# A nanobody against the helical face of a STAS domain protein

The surface this nanobody covers is a patch of helices on a STAS domain-containing protein from Rhodospirillales, where nonpolar side chains lie among acidic and basic ones. All structures and binding changes described here are computed from modelled interfaces rather than measured.

Target: MQAAERTYPVDVPGVGHFVFRKRLIRDQIRIQAEAVRITGGPTDDPDLKDISLAMATLIVLIKEAPAGWNVEYLDPLDRDVSAELWKVFGALRVAEDRFRGGA

Starting nanobody: QVQLQESGGGLVQPGGSLRLSCAASGRTSSIKAMSWFRQAPGKEREFVATALLSDGATFYADSVQGRFTVSRDNAKNTVYLQMNSLKPEDTAVYYCAISLSRVDFLDPEYWGQGTQVTVSS

The two are predicted to dock like this:
Amino acid sequence: MQAAERTYPVDVPGVGHFVFRKRLIRDQIRIQAEAVRITGGPTDDPDLKDISLAMATLIVLIKEAPAGWNVEYLDPLDRDVSAELWKVFGALRVAEDRFRGGA
Amino acid sequence: QVQLQESGGGLVQPGGSLRLSCAASGRTSSIKAMSWFRQAPGKEREFVATALLSDGATFYADSVQGRFTVSRDNAKNTVYLQMNSLKPEDTAVYYCAISLSRVDFLDPEYWGQGTQVTVSS
């Protein structure tokens, strides 16, 4: 285990404190594979694709989450996905945008 | 297929306020997020704010957090950007943008023509 793992904290309003891993190219491959695993195969449903990609991203990139918080408890076939999924995913994406153009 | 029209830009003094509007028309049923980006002269376009339409979640760049508020008209495919406490560094062309996927709100598929915001004394 490398002591200098690239991680960053994000406070998500209404949900809690998270620590995410900085995304690498190999993580994007893992995210795509995990999304397909969540849906049980390829899907043409755009809402299910969105939900599965959001969940997969969090599964791969969360290092630490608030106690009791687990993205895998969300039903990927439920069209009314918890508002917490999108709050956490969106906060991750905005934090990741800080790395655009950076060395 | 989706057409965007921004309005509300203009010249304002530092500390002032502006409200931008963006109306979407055409095939709007597939819209999942409406966002604002901006581009200052000589700089890359940068994310400002987004609203996820079905979920109500909103997100902001650090540079505008607490000063800007994105909101939407529930009756129409219209998003607003309320800009308060404006600073000279907010001077830019502001673009409305549409994403067809909630996960891709930072890489939108449709863009408006832009509206100029100038903050100068």

Numbering is sequential along each chain, not by an antibody scheme. Mutations are always in the binder, and each mutant is made from, and compared with, the working design, the best so far.

## CDR3 and its neighbours

In p.Val103Tyr/p.Phe105Asp, the outgoing valine sits against target Asp50, Leu53, Ala54, Trp86 and Phe89, which we will call the pocket. The phenylalanine covers target Gly90, Arg93 and Val94. Together the mutations are predicted to impair binding severely. No reliable pose emerges; crowding in the pocket and loss of nonpolar cover are both plausible causes.

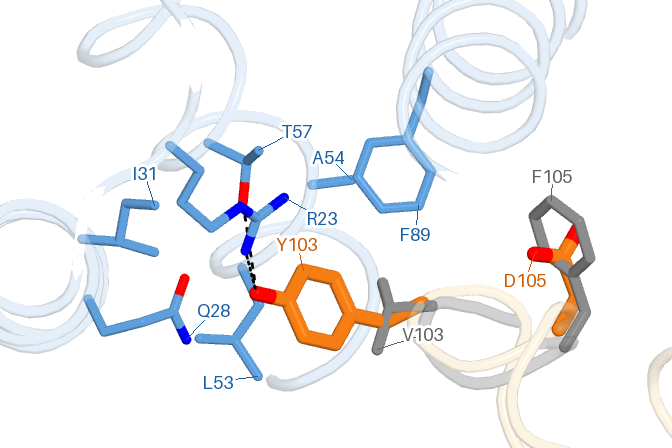
Binder p.Val103Tyr/p.Phe105Asp near target Leu53, Ala54 and Phe89, with old side chains gray, new ones orange and target residues blue. Only one of the repeated predictions is pictured each time, with dashes for its possible hydrogen bonds; the text goes by what most predictions agree on, which may be fewer bonds.

Next comes p.Phe59Trp/p.Ser101Tyr/p.Arg102Lys/p.Val103Thr. Beside the pocket valine, binder Ser101 hydrogen-bonds to target Asp50, and Arg102 forms salt bridges with target Asp47 and Asp50. Binder Phe59 lies on target Trp86, Lys87 and Gly90. The predicted grip is greatly loosened. Thr103 hydrogen-bonds to Asp50 but leaves most of the pocket, Tyr101 and Lys102 only graze the target, and CDR2 loses Trp86, suggesting a shifted binder.

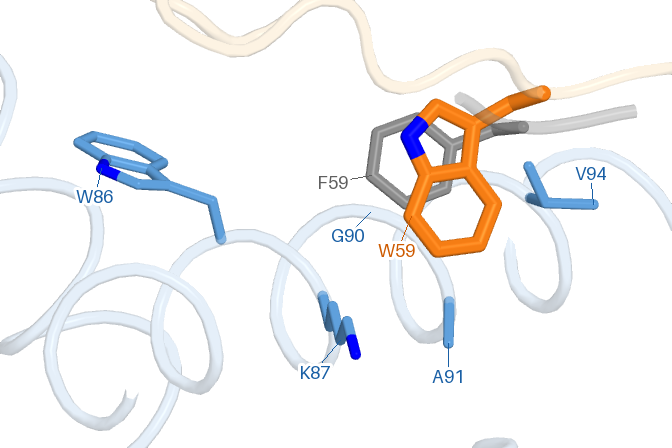
Binder p.Phe59Trp beside target Trp86, Lys87, Gly90 and Val94.

Consider p.Lys32Tyr/p.Phe59Leu/p.Val103Asp/p.Leu106Tyr. Besides Phe59 and Val103, it replaces binder Lys32, paired with target Asp47, and Leu106, resting on target Arg93 and Asp97. This mutant is expected to attach far less firmly. Its pose is uncertain, but a carboxylate in a largely nonpolar pocket beside Asp50 is a likely liability.

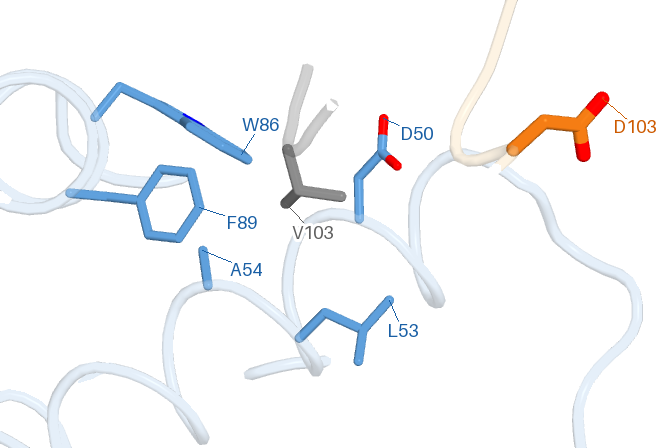
Binder p.Val103Asp, laid onto the working design's pose, among target Asp50, Leu53 and Phe89.

In p.Asp55Val/p.Arg102Lys, both outgoing residues lean on target Trp86, and the arginine also bridges the target's two aspartates. Grafting these onto the working design improves its predicted grip. Lys102 loses the salt bridges but keeps a backbone hydrogen bond to Asp50, and binder Phe59 gains target Ala91. Valine may suit the tryptophan ring better than aspartate does, though neither mutation is isolated. Both are carried forward.

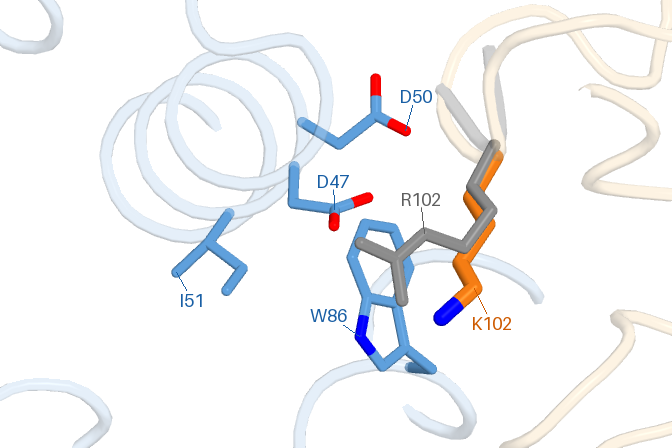
Binder p.Arg102Lys near target Asp47, Asp50 and Trp86.

## The helix from target Trp86 to Asp97

The pair p.Phe105Thr/p.Leu106Asn replaces the side chains covering the target from Gly90 to Asp97. The computed outcome is a large loss. Asn106 hydrogen-bonds to the backbone of target Arg93, but Thr105 hardly reaches the helix. Polar bonds apparently cannot repay the lost packing.

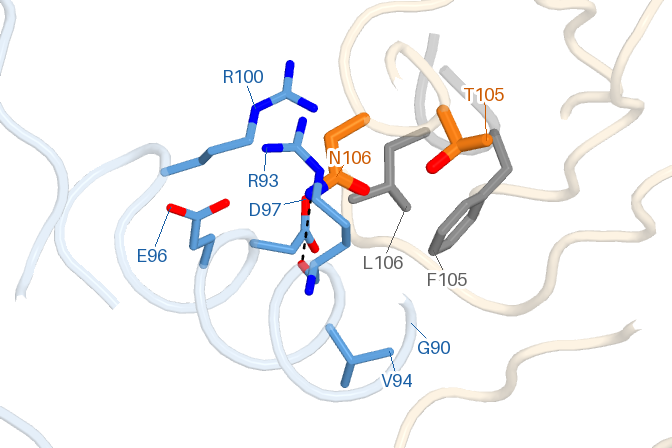
Binder p.Phe105Thr/p.Leu106Asn along target Gly90, Arg93, Val94 and Asp97.

With p.Lys32Arg/p.Ser101Thr/p.Phe105Val/p.Leu106Glu, those same side chains change, along with the binder's partners for target Asp47 and Asp50. The set sharply impairs modelled binding. No dependable pose is found, though valine offers less cover and glutamate could repel target Asp97.

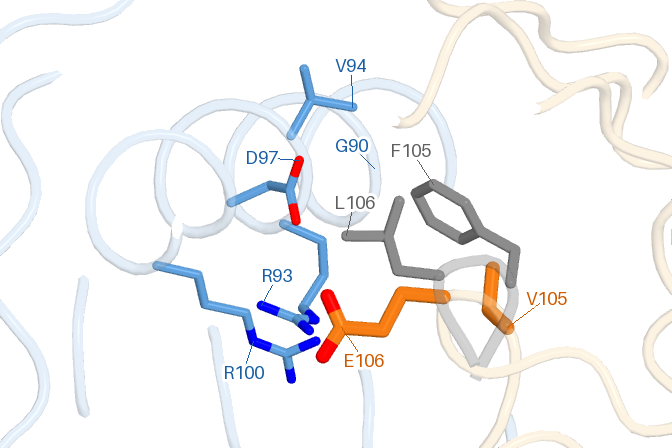
Binder p.Phe105Val/p.Leu106Glu, laid onto the working design's pose, near target Arg93, Val94 and Asp97.

The mutant p.Lys102Glu/p.Leu106Phe alters the lysine touching target Asp50 and Trp86 and the leucine on target Arg93 and Asp97. Its predicted hold is much weakened. Glu102 keeps the backbone bond but brings negative charge near Asp47 and Asp50, probably a repulsion. Phe106 reaches target Val94, while binder Phe105 loses both Val94 and Arg93.

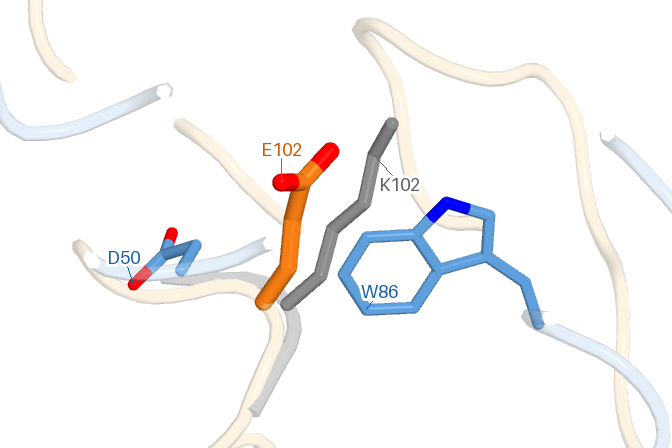
Binder p.Lys102Glu beside target Asp50 and Trp86.

## Around target Asp50 and Trp86

In p.Lys102Gly/p.Val103Met, the lysine bonded to target Asp50 and the pocket valine both change. The binder is predicted to attach much less firmly. Met103 touches the same pocket residues, but Gly102 loses the backbone bond and merely brushes Trp86. Glycine's flexibility may unsettle the loop.

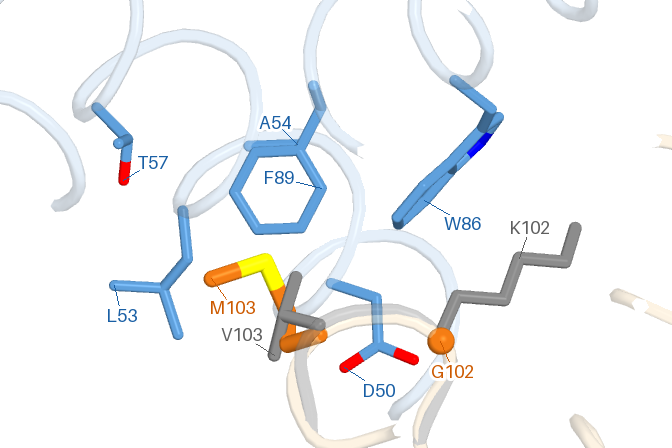
Binder p.Lys102Gly/p.Val103Met among target Asp50, Leu53, Trp86 and Phe89.

Now take p.Leu52Met/p.Lys102Ser/p.Leu106Ile/p.Asp107Gly. Binder Leu52 and Lys102 touch target Trp86, Leu106 lies on target Arg93 and Asp97, and Asp107 pairs with target Arg100. The combination greatly loosens the computed grip. Met52 and Ile106 keep the old contacts, but Ser102 lacks the backbone bond and Gly107 forfeits the salt bridge; either loss could contribute.

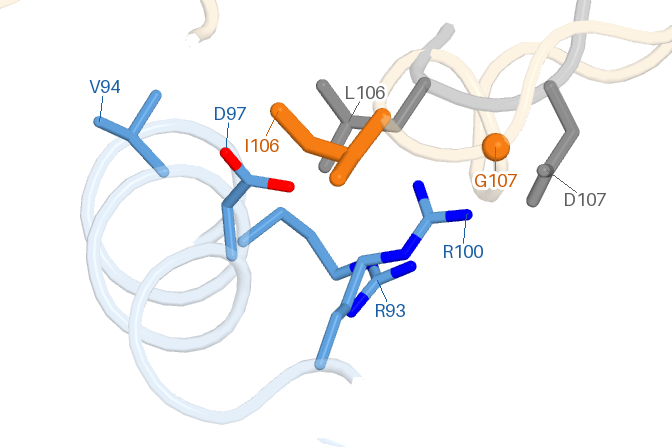
Binder p.Leu106Ile/p.Asp107Gly near target Arg93, Asp97 and Arg100.

The set p.Lys32Asp/p.Val55Pro/p.Phe105Ser/p.Leu106Lys replaces residues touching target Asp47, Trp86 and the stretch from Gly90 to Asp97. The predicted result is a heavy loss. Without a trustworthy pose, we can only suspect repulsion between binder Asp32 and target Asp47, and lost packing along the helix.

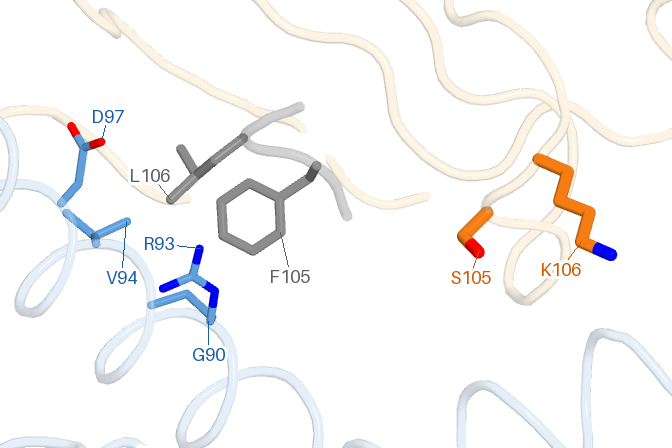
Binder p.Phe105Ser/p.Leu106Lys, laid onto the working design's pose, beside target Gly90, Arg93 and Asp97.

In p.Ser101His/p.Lys102Tyr, both outgoing residues hydrogen-bond to target Asp50, the lysine through its backbone. The pair has essentially no effect on predicted binding and is not kept. His101 trades its bond for contact with target Pro46, while Tyr102 retains the backbone bond and Trp86 packing. Positive charge at 102 seems dispensable.

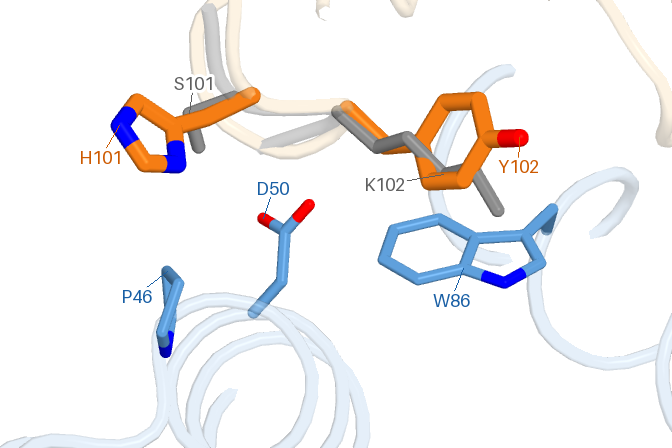
Binder p.Ser101His/p.Lys102Tyr near target Pro46, Asp50 and Trp86.

The binder is next altered by p.Leu52Phe/p.Lys102Leu, at two positions that touch target Trp86. Its modelled grip is thereby tightened. Both new residues pack on the tryptophan, the backbone bond to Asp50 survives, and binder Val55 gains target Ala83. A more hydrophobic surround for Trp86 is the likely benefit, and both mutations join the working design.

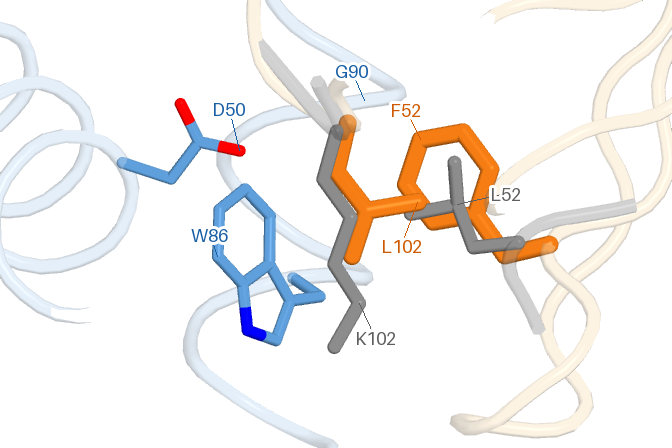
Binder p.Leu52Phe/p.Lys102Leu beside target Asp50 and Trp86.

## The pocket and its surroundings

Take p.Leu102Val/p.Val103His, replacing the leucine on target Asp50 and Trp86 and the pocket valine. This binder is expected to hold far less firmly. His103 finds hydrogen bonds to the target but loses Trp86, and binder positions 101 and 102 lose their bonds to Asp50. The larger, polar ring may displace the loop.

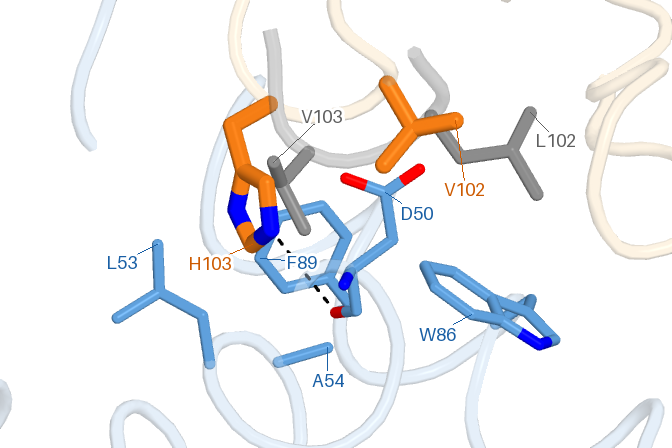
Binder p.Leu102Val/p.Val103His among target Asp50, Leu53, Trp86 and Phe89.

In p.Ala57Asp/p.Val103Met, the pocket valine changes along with an alanine that just grazes target Lys87. These mutations loosen the predicted grip. Binder Asp57 hydrogen-bonds to the Lys87 backbone and Met103 keeps the pocket contacts, but Leu102 loses its backbone bond to Asp50. That bond is missing in both Met103 mutants, so the longer side chain may nudge its neighbour away.

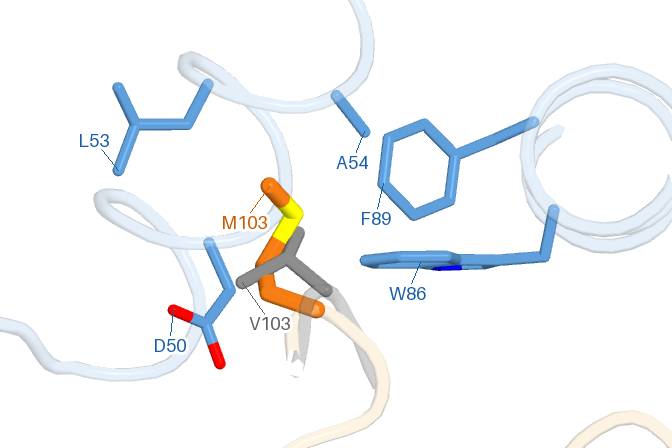
Binder p.Val103Met among target Asp50, Leu53, Ala54, Trp86 and Phe89.

The pair p.Leu102Glu/p.Leu106Phe replaces one leucine on target Asp50 and Trp86 and another on target Arg93 and Asp97. The computed outcome is a steep loss. Phe106 adds target Val94, while Glu102 sits near Asp50 without the backbone bond. Repulsion is again plausible, but these two residues only ever appear together, so the blame cannot be divided.

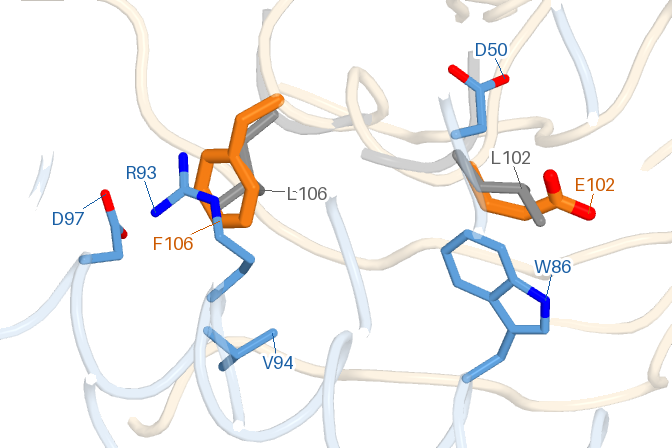
Binder p.Leu102Glu/p.Leu106Phe near target Asp50, Trp86, Arg93 and Asp97.

With p.Phe59Asp/p.Val103Tyr/p.Phe105Leu/p.Leu106Trp, the pocket valine changes along with three residues that cover the target from Lys87 to Asp97. Predicted binding is badly impaired. No convincing pose results, perhaps because so much fitted nonpolar surface is reshaped at once.

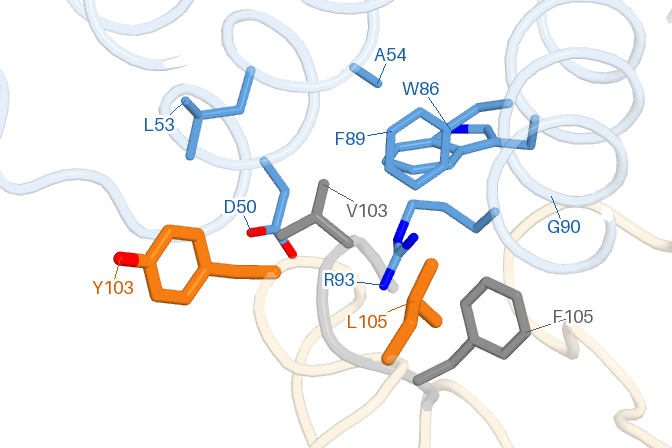
Binder p.Val103Tyr/p.Phe105Leu, laid onto the working design's pose, near target Leu53, Phe89 and Arg93.

In p.Gly56Asp/p.Leu102Tyr/p.Val103Thr/p.Asp104Gln, binder Gly56 and Asp104 have no lasting target contact, while Leu102 and Val103 engage target Asp50, Trp86 and the pocket. The modelled grip is tightened, and all four mutations are kept. Thr103 preserves the pocket packing and hydrogen-bonds to Asp50 through both side chain and backbone, although Ser101 loses its own bond. Tyr102 keeps the leucine's contacts; Asp56 and Gln104 only skim the target.

Threonine has roughly valine's shape plus a hydroxyl, which may suit a pocket edged by aspartate. It is not isolated here, however, and the earlier Thr103 mutant, which lost most of this packing, fares poorly. Its neighbours probably matter.

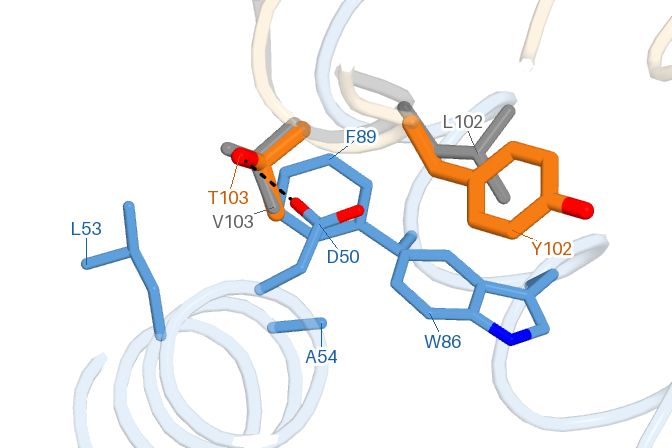
Binder p.Leu102Tyr/p.Val103Thr among target Asp50, Leu53, Trp86 and Phe89.

The mutant p.Ser101Ala/p.Tyr102Phe removes hydroxyls from a serine now barely reaching target Asp50 and a tyrosine on target Trp86. It is predicted to attach about as firmly, and the working design stands. Ala101 remains marginal and Phe102 keeps the backbone bond and packing, so neither hydroxyl appears important.

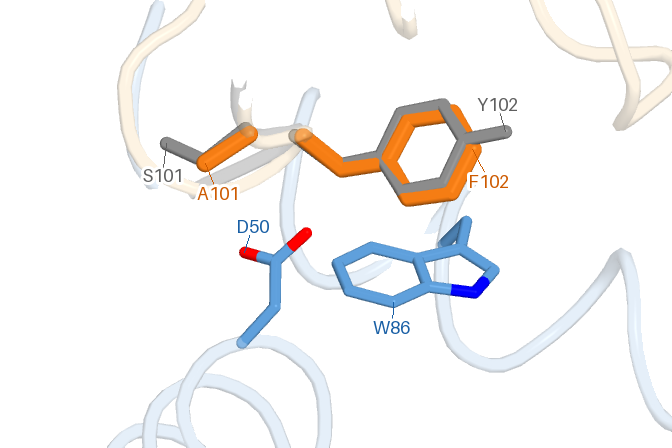
Binder p.Ser101Ala/p.Tyr102Phe beside target Asp50 and Trp86.

## The whole interface

The best design carries p.Leu52Phe/p.Asp55Val/p.Gly56Asp/p.Arg102Tyr/p.Val103Thr/p.Asp104Gln. It is predicted to bind far better than the starting nanobody, with a confidently modelled interface.

Final nanobody: QVQLQESGGGLVQPGGSLRLSCAASGRTSSIKAMSWFRQAPGKEREFVATAFLSVDATFYADSVQGRFTVSRDNAKNTVYLQMNSLKPEDTAVYYCAISLSYTQFLDPEYWGQGTQVTVSS

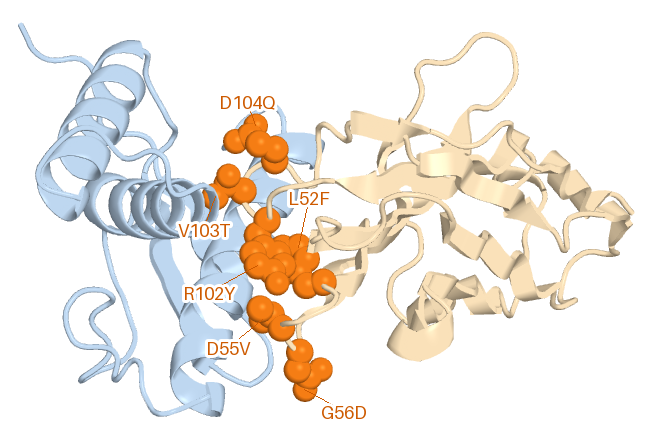
The final complex, with the target pale blue, the binder pale orange and side chains that differ from the start as orange spheres.

The predictions favor surrounding target Trp86 with hydrophobic or aromatic side chains at binder positions 52, 55 and 102. Position 102 needs no positive charge, but every improved design keeps its backbone bond to target Asp50. Position 103 suits a small, branched residue: valine, or threonine when it stays seated in the pocket.

They also favor retaining binder Phe59, Phe105 and Leu106 along the target helix, and the salt bridges from binder Lys32 to target Asp47 and binder Asp62 to target Arg98, though none is tested alone. The choices to avoid, all inferred from combined mutations, are acidic residues facing target Asp47 or Asp50, long or bulky side chains at 103, and small or polar replacements at 105.